# Mutating a nanobody against a DUF2835 domain-containing protein

The target was a bacterial DUF2835 domain-containing protein, with this sequence: MPHYEFRLAISPEQYLAYYKGTIKQVIVTCDNGQRLQFPAALLRQFVSQHGIQGNFELQCDEQGRNATLIRRR

The starting nanobody, numbered sequentially along its chain, was: EVQLVESGGGLVRAGGSLRLSCAASLRISSDTLLILGWFRQDPGKEREFVAAILSSSDSTSYPDSVKGRFTISKDNARNAVYLQMNNLKPEDTAVYYCAVMVLGRGPSDEFDYWGQGTQVTVSS

Every structure here, and every gain, loss or tie in binding, is a computational estimate rather than a measurement.

## S108A

The S108A mutant showed greatly reduced predicted binding to the target. In the starting design, our first template, Ser108 of CDR3 made a backbone-to-backbone hydrogen bond with the target's Ala41. With alanine there, the complex could not be modelled reliably. Alanine can make the same backbone bond, so that contact does not explain the loss, though the serine hydroxyl may have helped shape the loop.

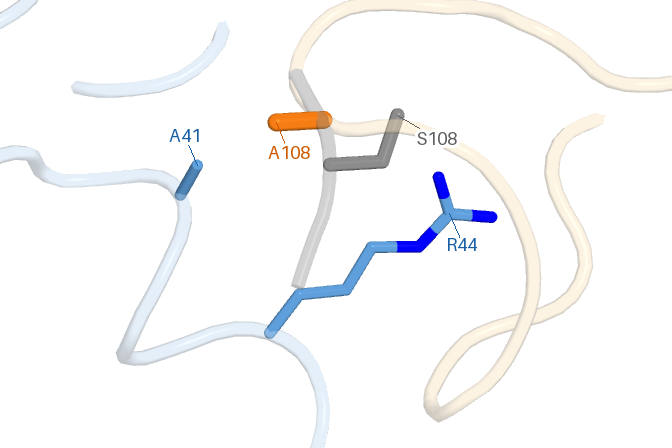
S108A near target Ala41 and Arg44, with the old side chain in gray, the new one in orange and target residues in blue. Each close-up shows one of several predicted models, with close polar atoms joined by dashes; the discussion ignores those that don't recur across predictions.

## S108V

For the binder in complex with the target, S108V was predicted to be a strongly affinity-reducing change. Again, no dependable binding pose emerged. Valine is larger than alanine and branches close to the backbone, but both lack a hydroxyl, which hinted that Ser108 offered more than small size.

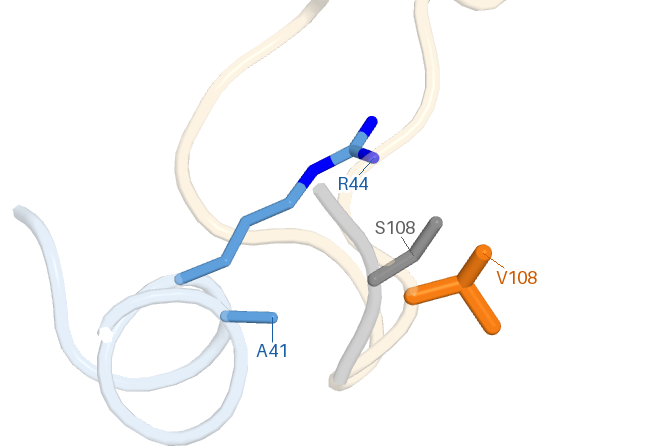
S108V near target Ala41 and Arg44.

## S57Y

The computed verdict on S57Y was a probable improvement. Ser57, in CDR2, had no consistent contact with the target. Tyrosine reached far enough to rest against the target's Pro12 and hydrogen-bond to the backbone of Gln49. Aromatic rings pair well with proline, so one side chain plausibly served both a nonpolar surface and a polar partner.

Elsewhere in the binder, Ser56 and the backbone of Thr32 gained hydrogen bonds to Gln49, and Ile35 met the target's Tyr15. This mutant became the template.

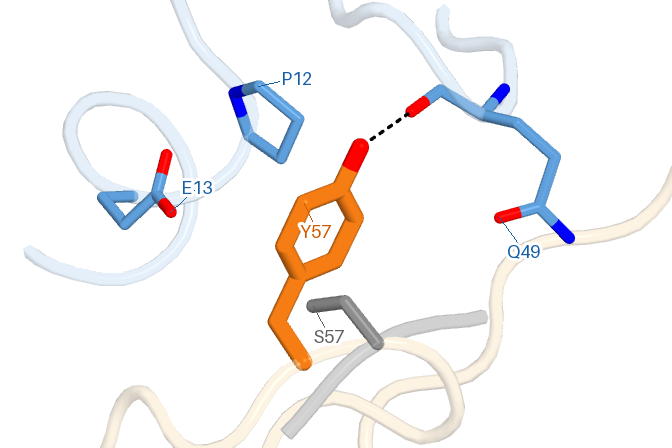
S57Y with target Pro12, Glu13 and Gln49.

## G104H

The modelled grip of the G104H mutant loosened sharply. Gly104, in CDR3, had formed backbone-to-backbone hydrogen bonds with the target's Arg44 and Val47, whereas histidine left the pose uncertain. Glycine lets two backbones approach closely and adopts angles that other residues resist. A side chain may have spoiled either advantage.

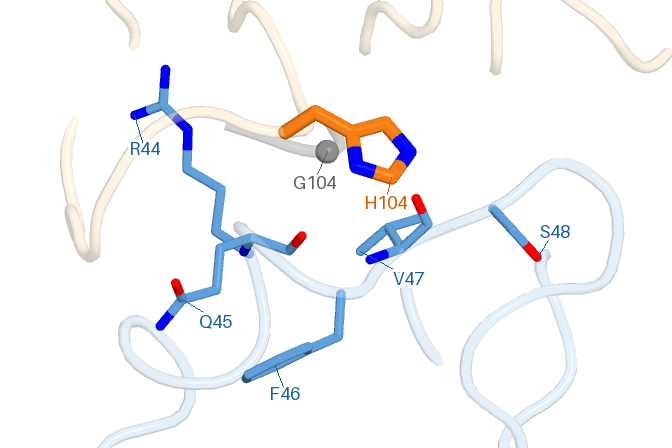
G104H beside target residues Arg44 through Ser48.

## Y57A + V102I + G104K + R105K

This mutant was predicted to bind much more weakly than the template. In CDR2, Ala57 gave up the tyrosine's contacts and only grazed the target's Gln49, which also lost its links to binder residues Ser30, Thr32 and Leu33.

In CDR3, Ile102 kept the backbone hydrogen bond to the target's Arg44, and Gly106 gained one. However, Lys104 lost both of glycine's backbone bonds, and Lys105 lost the one to the target's Gln45. No single mutation could be blamed, although the result agreed with the earlier ones at positions 57 and 104.

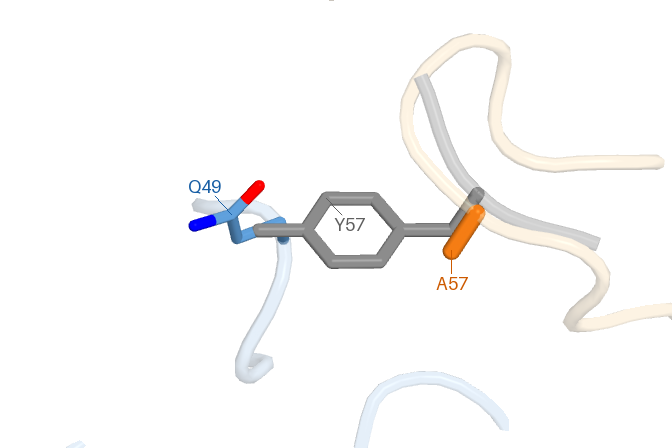
Y57A near target Gln49, with the old binder laid onto the new pose.

## M101D

M101D was a strongly affinity-reducing change in the modelled complex. Met101, in CDR3, had nestled against the target's Tyr19 and Arg44, but the aspartate mutant had no trustworthy pose. A negative charge near arginine can look attractive, yet aspartate is short and costly to strip of water, and it probably could not replace methionine's nonpolar packing.

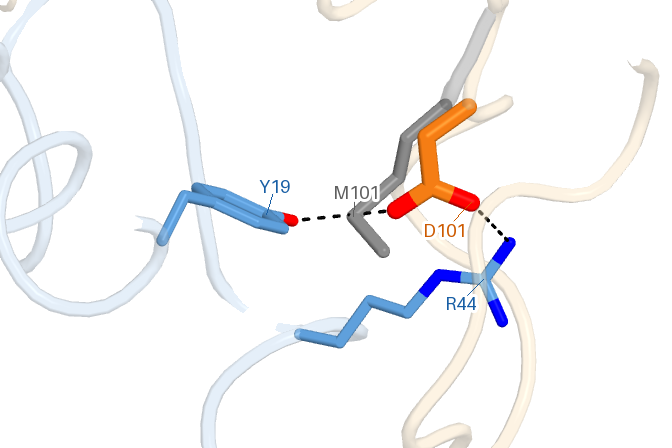
M101D with target Tyr19 and Arg44.

## M101F

For M101F, the prediction was a probable impairment, and a large one. Phenylalanine kept the position hydrophobic, yet this complex could not be placed with confidence either. Together with the aspartate result, that suggested the space beside the target's Tyr19 and Arg44 suited a slender, flexible, nonpolar chain better than a charge or a rigid ring.

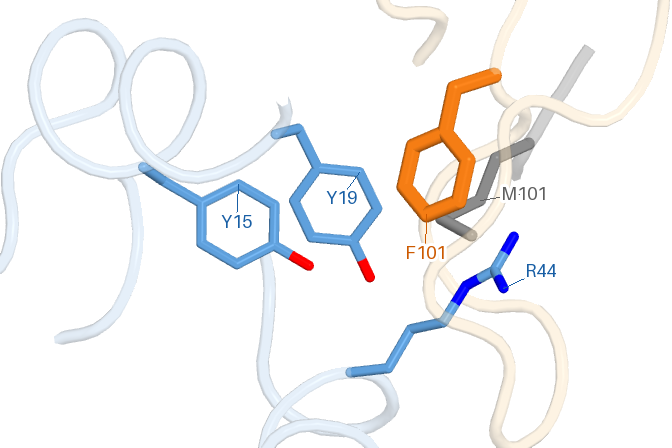
M101F with target Tyr15, Tyr19 and Arg44.

## T32S

The T32S mutant's predicted hold on the target slackened greatly. Thr32, in CDR1, had hydrogen-bonded through its backbone to the target's Gln49. Serine made no lasting contact, and the bond from the binder's Ser56 to Gln49 vanished too. Removing a methyl group may have shifted the loop, leaving Gln49 with fewer partners and nothing to compensate.

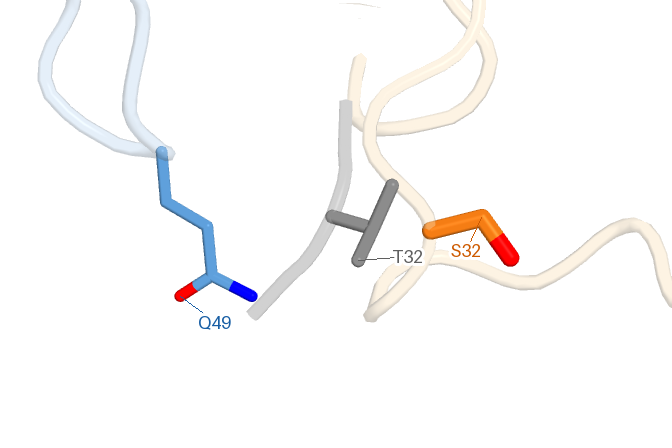
T32S near target Gln49.

## S59T

The S59T mutant showed reduced binding in the prediction. Ser59, in CDR2, both touched and hydrogen-bonded to the target's Glu13. Threonine still touched Glu13 and also reached Leu16, but the hydrogen bond was gone. Its extra methyl may have turned the hydroxyl away from the carboxylate, trading a useful polar bond for a little packing.

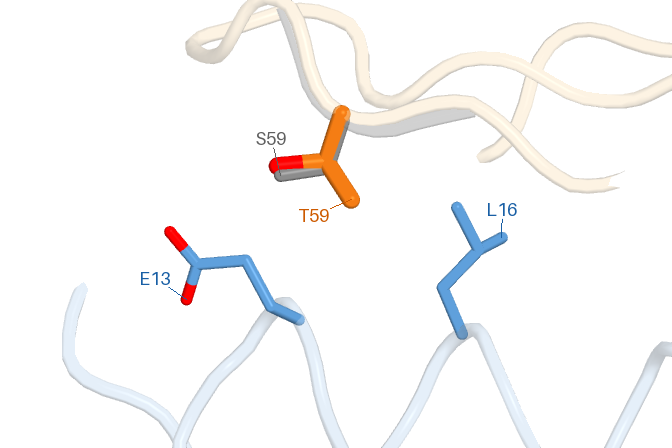
S59T with target Glu13 and Leu16.

## S61I

For the modelled complex, S61I was an affinity-enhancing change. Ser61, in CDR2, had touched only the target's Leu16, while isoleucine lay against Leu16, Tyr19 and Lys20. This helical face offers a leucine, an aromatic ring and the hydrocarbon stem of a lysine, so a larger hydrophobic residue likely covered it better. The template now carried S57Y + S61I.

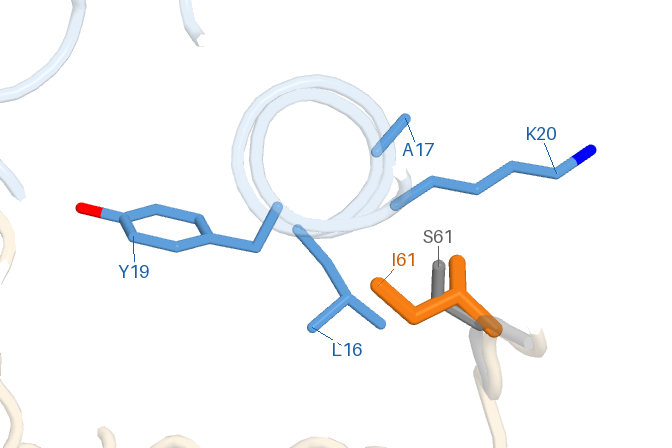
S61I with target Leu16, Ala17, Tyr19 and Lys20.

## S56N + I61S + P107S + E110D

The computed call on this combination was a probable impairment. In CDR2, Asn56 lost serine's hydrogen bond to the target's Gln49, and Ser61 again reached only Leu16. In CDR3, Ser107 gave up proline's packing against the target's Leu42, while Asp110 preserved the backbone bond to Arg44. The backbone bond with the target's Gln45 moved from Arg105 to Gly106.

The binder's framework Lys67 no longer sat near the like-charged target Lys20, but any relief was insufficient. Undoing S61I probably contributed to the decline, though the other mutations could have too.

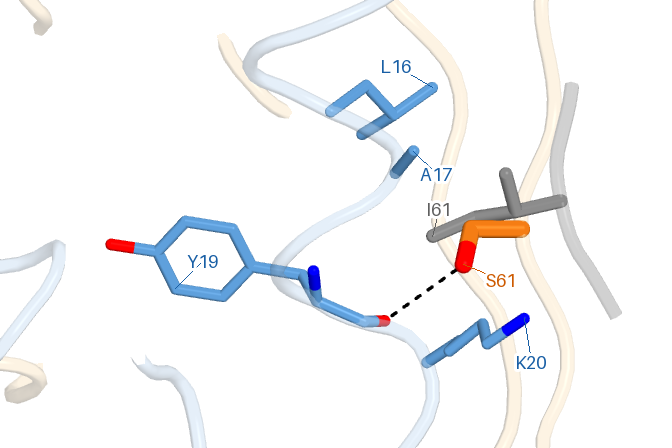
I61S with target Leu16, Ala17, Tyr19 and Lys20.

## G106F

The predicted grip of the G106F mutant loosened. Gly106, in CDR3, had only brushed the target's Arg44 and Gln45, and phenylalanine merely brushed Arg44. Meanwhile, the neighboring Arg105 lost a backbone hydrogen bond to Arg44. The ring found no surface to cover, and replacing glycine may have disturbed the loop's path.

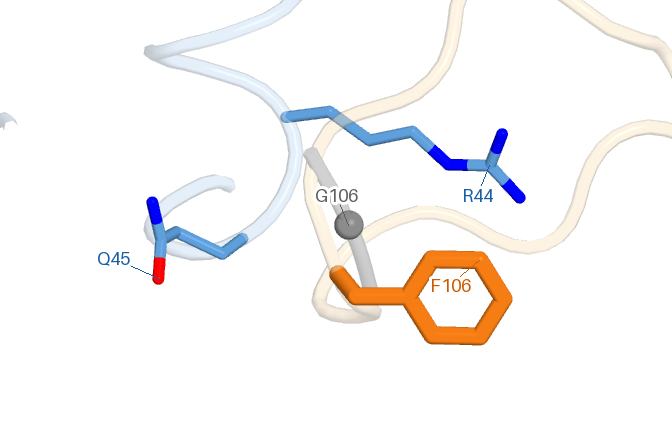
G106F near target Arg44 and Gln45.

## I28T + D31S + T32P + P107S

This mutant showed improved predicted binding. In CDR1, position 28 had no stable target contact before or after. Ser31 gained a backbone hydrogen bond to the target's Gln49, while Pro32 lost the one threonine had made, so the loop held Gln49 from one residue earlier. The binder's Leu33 also gained contact with the target's Pro12.

In CDR3, Ser107 traded packing on the target's Leu42 for glancing contacts. The backbone bond with Gln45 again passed from Arg105 to Gly106, and Arg105 came near the like-charged Arg44. P107S had now appeared in both a weaker and a stronger mutant, so its own effect was unresolved. The gain belonged to the set, and all four mutations joined the template.

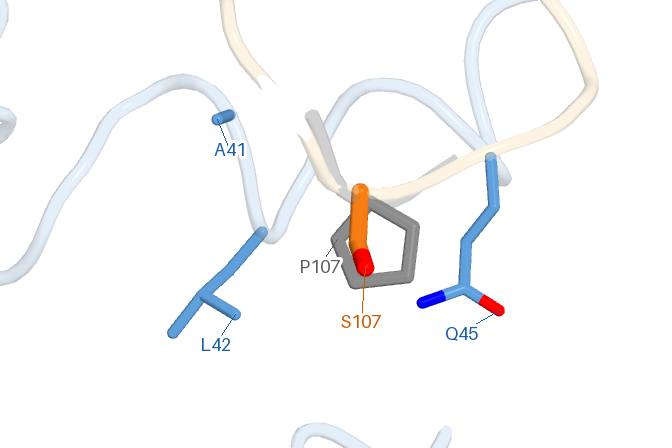
P107S with target Ala41, Leu42 and Gln45.

## P32R + V102Y + S107K + D109L

In the modelled complex, this set was strongly affinity-reducing, although its contacts looked promising. Arg32, in CDR1, gained a backbone hydrogen bond to the target's Gln49. In CDR3, Tyr102 kept the backbone bond to Arg44, and Lys107 leaned on Gln45. Leu109 retained aspartate's contact with the target's Lys24, added packing on Tyr19 and Ala41, and made a backbone bond to Tyr19.

These contacts did not explain the drop. One possibility was charge, since the set added two positive residues and removed a negative one at a site bearing Lys20, Lys24 and Arg44.

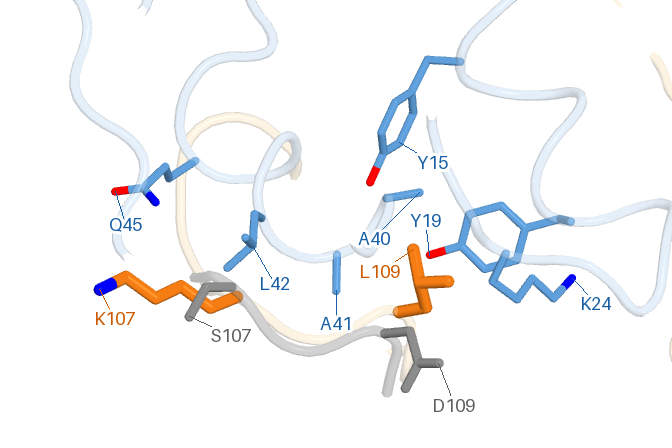
D109L and S107K with target Tyr15, Tyr19, Lys24, Ala40, Ala41, Leu42 and Gln45.

## L33I + L103I + R105E + G106R

The forecast for this combination was a probable, and severe, impairment. In the template, Leu33 of CDR1 sat against the target's Pro12, Ser48 and Gln49, and Leu103 of CDR3 against Tyr15 and Val47. Arg105 and Gly106 made backbone hydrogen bonds to Arg44 and Gln45, respectively.

The mutant yielded no reliable pose. Isoleucine's earlier branching could have disrupted either leucine's fit, and Arg106 replaced another loop glycine. Any benefit from putting glutamate near the target's Arg44 could not be separated from those changes.

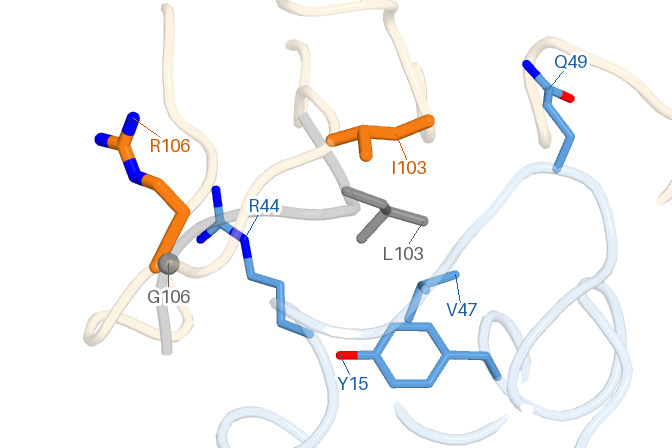
G106R and L103I with target Tyr15, Arg44, Val47 and Gln49, with the mutant laid onto the earlier design's pose.

## L33T

The computed grip of the L33T mutant weakened drastically, and no convincing pose remained. Leu33 had bridged the target's Pro12 and the loop carrying Ser48 and Gln49. Threonine is shorter, more polar and, like isoleucine, branched next to the backbone, so it probably could not fill that gap.

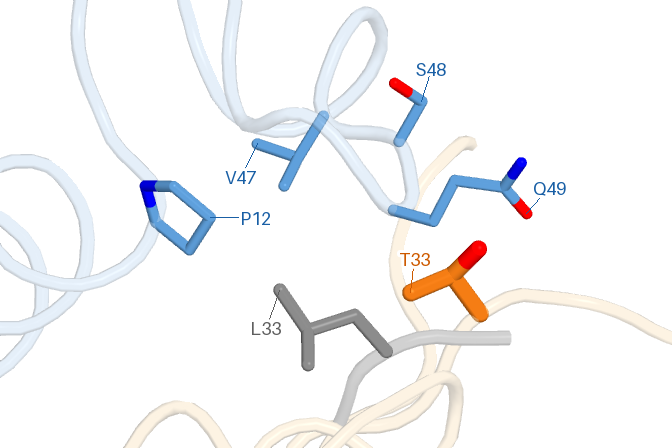
L33T with target Pro12, Val47, Ser48 and Gln49.

## S107D

The S107D mutant showed essentially unchanged predicted binding. Like serine, aspartate at this CDR3 position only skimmed the target's Ala41, Leu42 and Arg44, and it formed no salt bridge. The side chain seemed too peripheral for its charge to matter much, and the template kept Ser107.

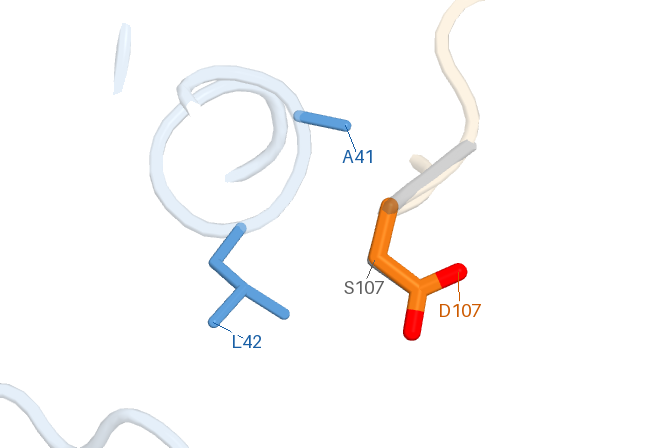
S107D near target Ala41 and Leu42.

## S108P

For the binder in complex with the target, S108P was predicted to reduce affinity sharply. In this template, Ser108 made a backbone hydrogen bond to the target's Arg44. Proline rested against Ala41 but lost that bond. The binder's Gly106 also lost its bond to Gln45, and Leu33 its contact with Pro12. As with alanine and valine, removing serine may have reshaped CDR3, here with proline's rigidity added.

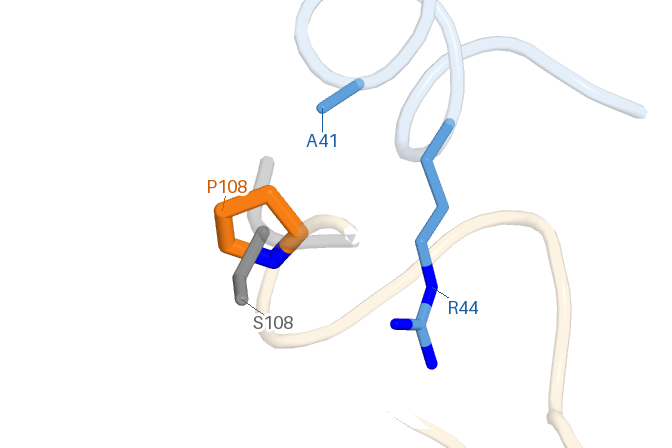
S108P with target Ala41 and Arg44.

## The best design and what this target wants

The best design carried I28T + D31S + T32P + S57Y + S61I + P107S. It was predicted to bind far better than the starting nanobody, with a confidently modelled interface.

Its sequence was: EVQLVESGGGLVRAGGSLRLSCAASLRTSSSPLLILGWFRQDPGKEREFVAAILSSYDSTIYPDSVKGRFTISKDNARNAVYLQMNNLKPEDTAVYYCAVMVLGRGSSDEFDYWGQGTQVTVSS

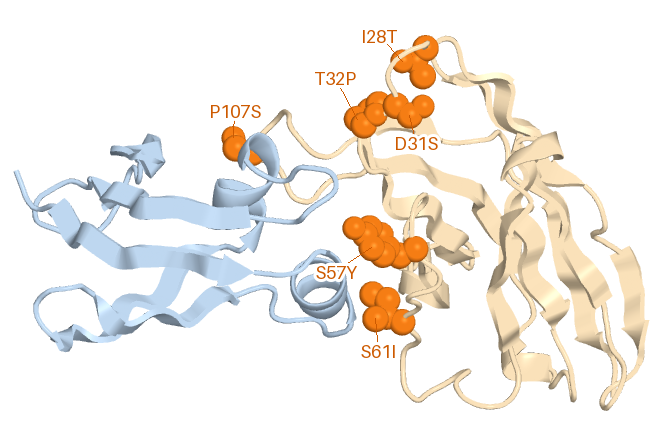
The whole final complex, with the target in pale blue, the binder in pale orange and side chains that differ from the start as orange spheres.

The predictions favored well-fitted nonpolar side chains over the target's Pro12, Tyr15, Leu16 and Tyr19. Binder residues Leu33, Ile35, Leu54, Ile61, Met101 and Leu103 supplied them, and single mutations supported leucine at 33, isoleucine at 61 and flexible methionine at 101. They also favored tyrosine at 57 to span the target's Pro12 and Gln49, and serine at 59 to bond with Glu13. Ser56 and the CDR1 backbone gave Gln49 further partners.

Around the target's Arg44, Gln45 and Val47, the favored CDR3 bound largely through its backbone, with Asp112 adding a salt bridge to Arg44. That arrangement did best with glycine at 104 and 106 and serine at 108, while position 107 accepted serine or aspartate.

The predictions argued against bulk at those glycines, nonpolar replacements for Ser108, aspartate or phenylalanine at 101, and threonine at 33 or 59. More tentatively, they discouraged extra positive charge, even when it came with more contacts.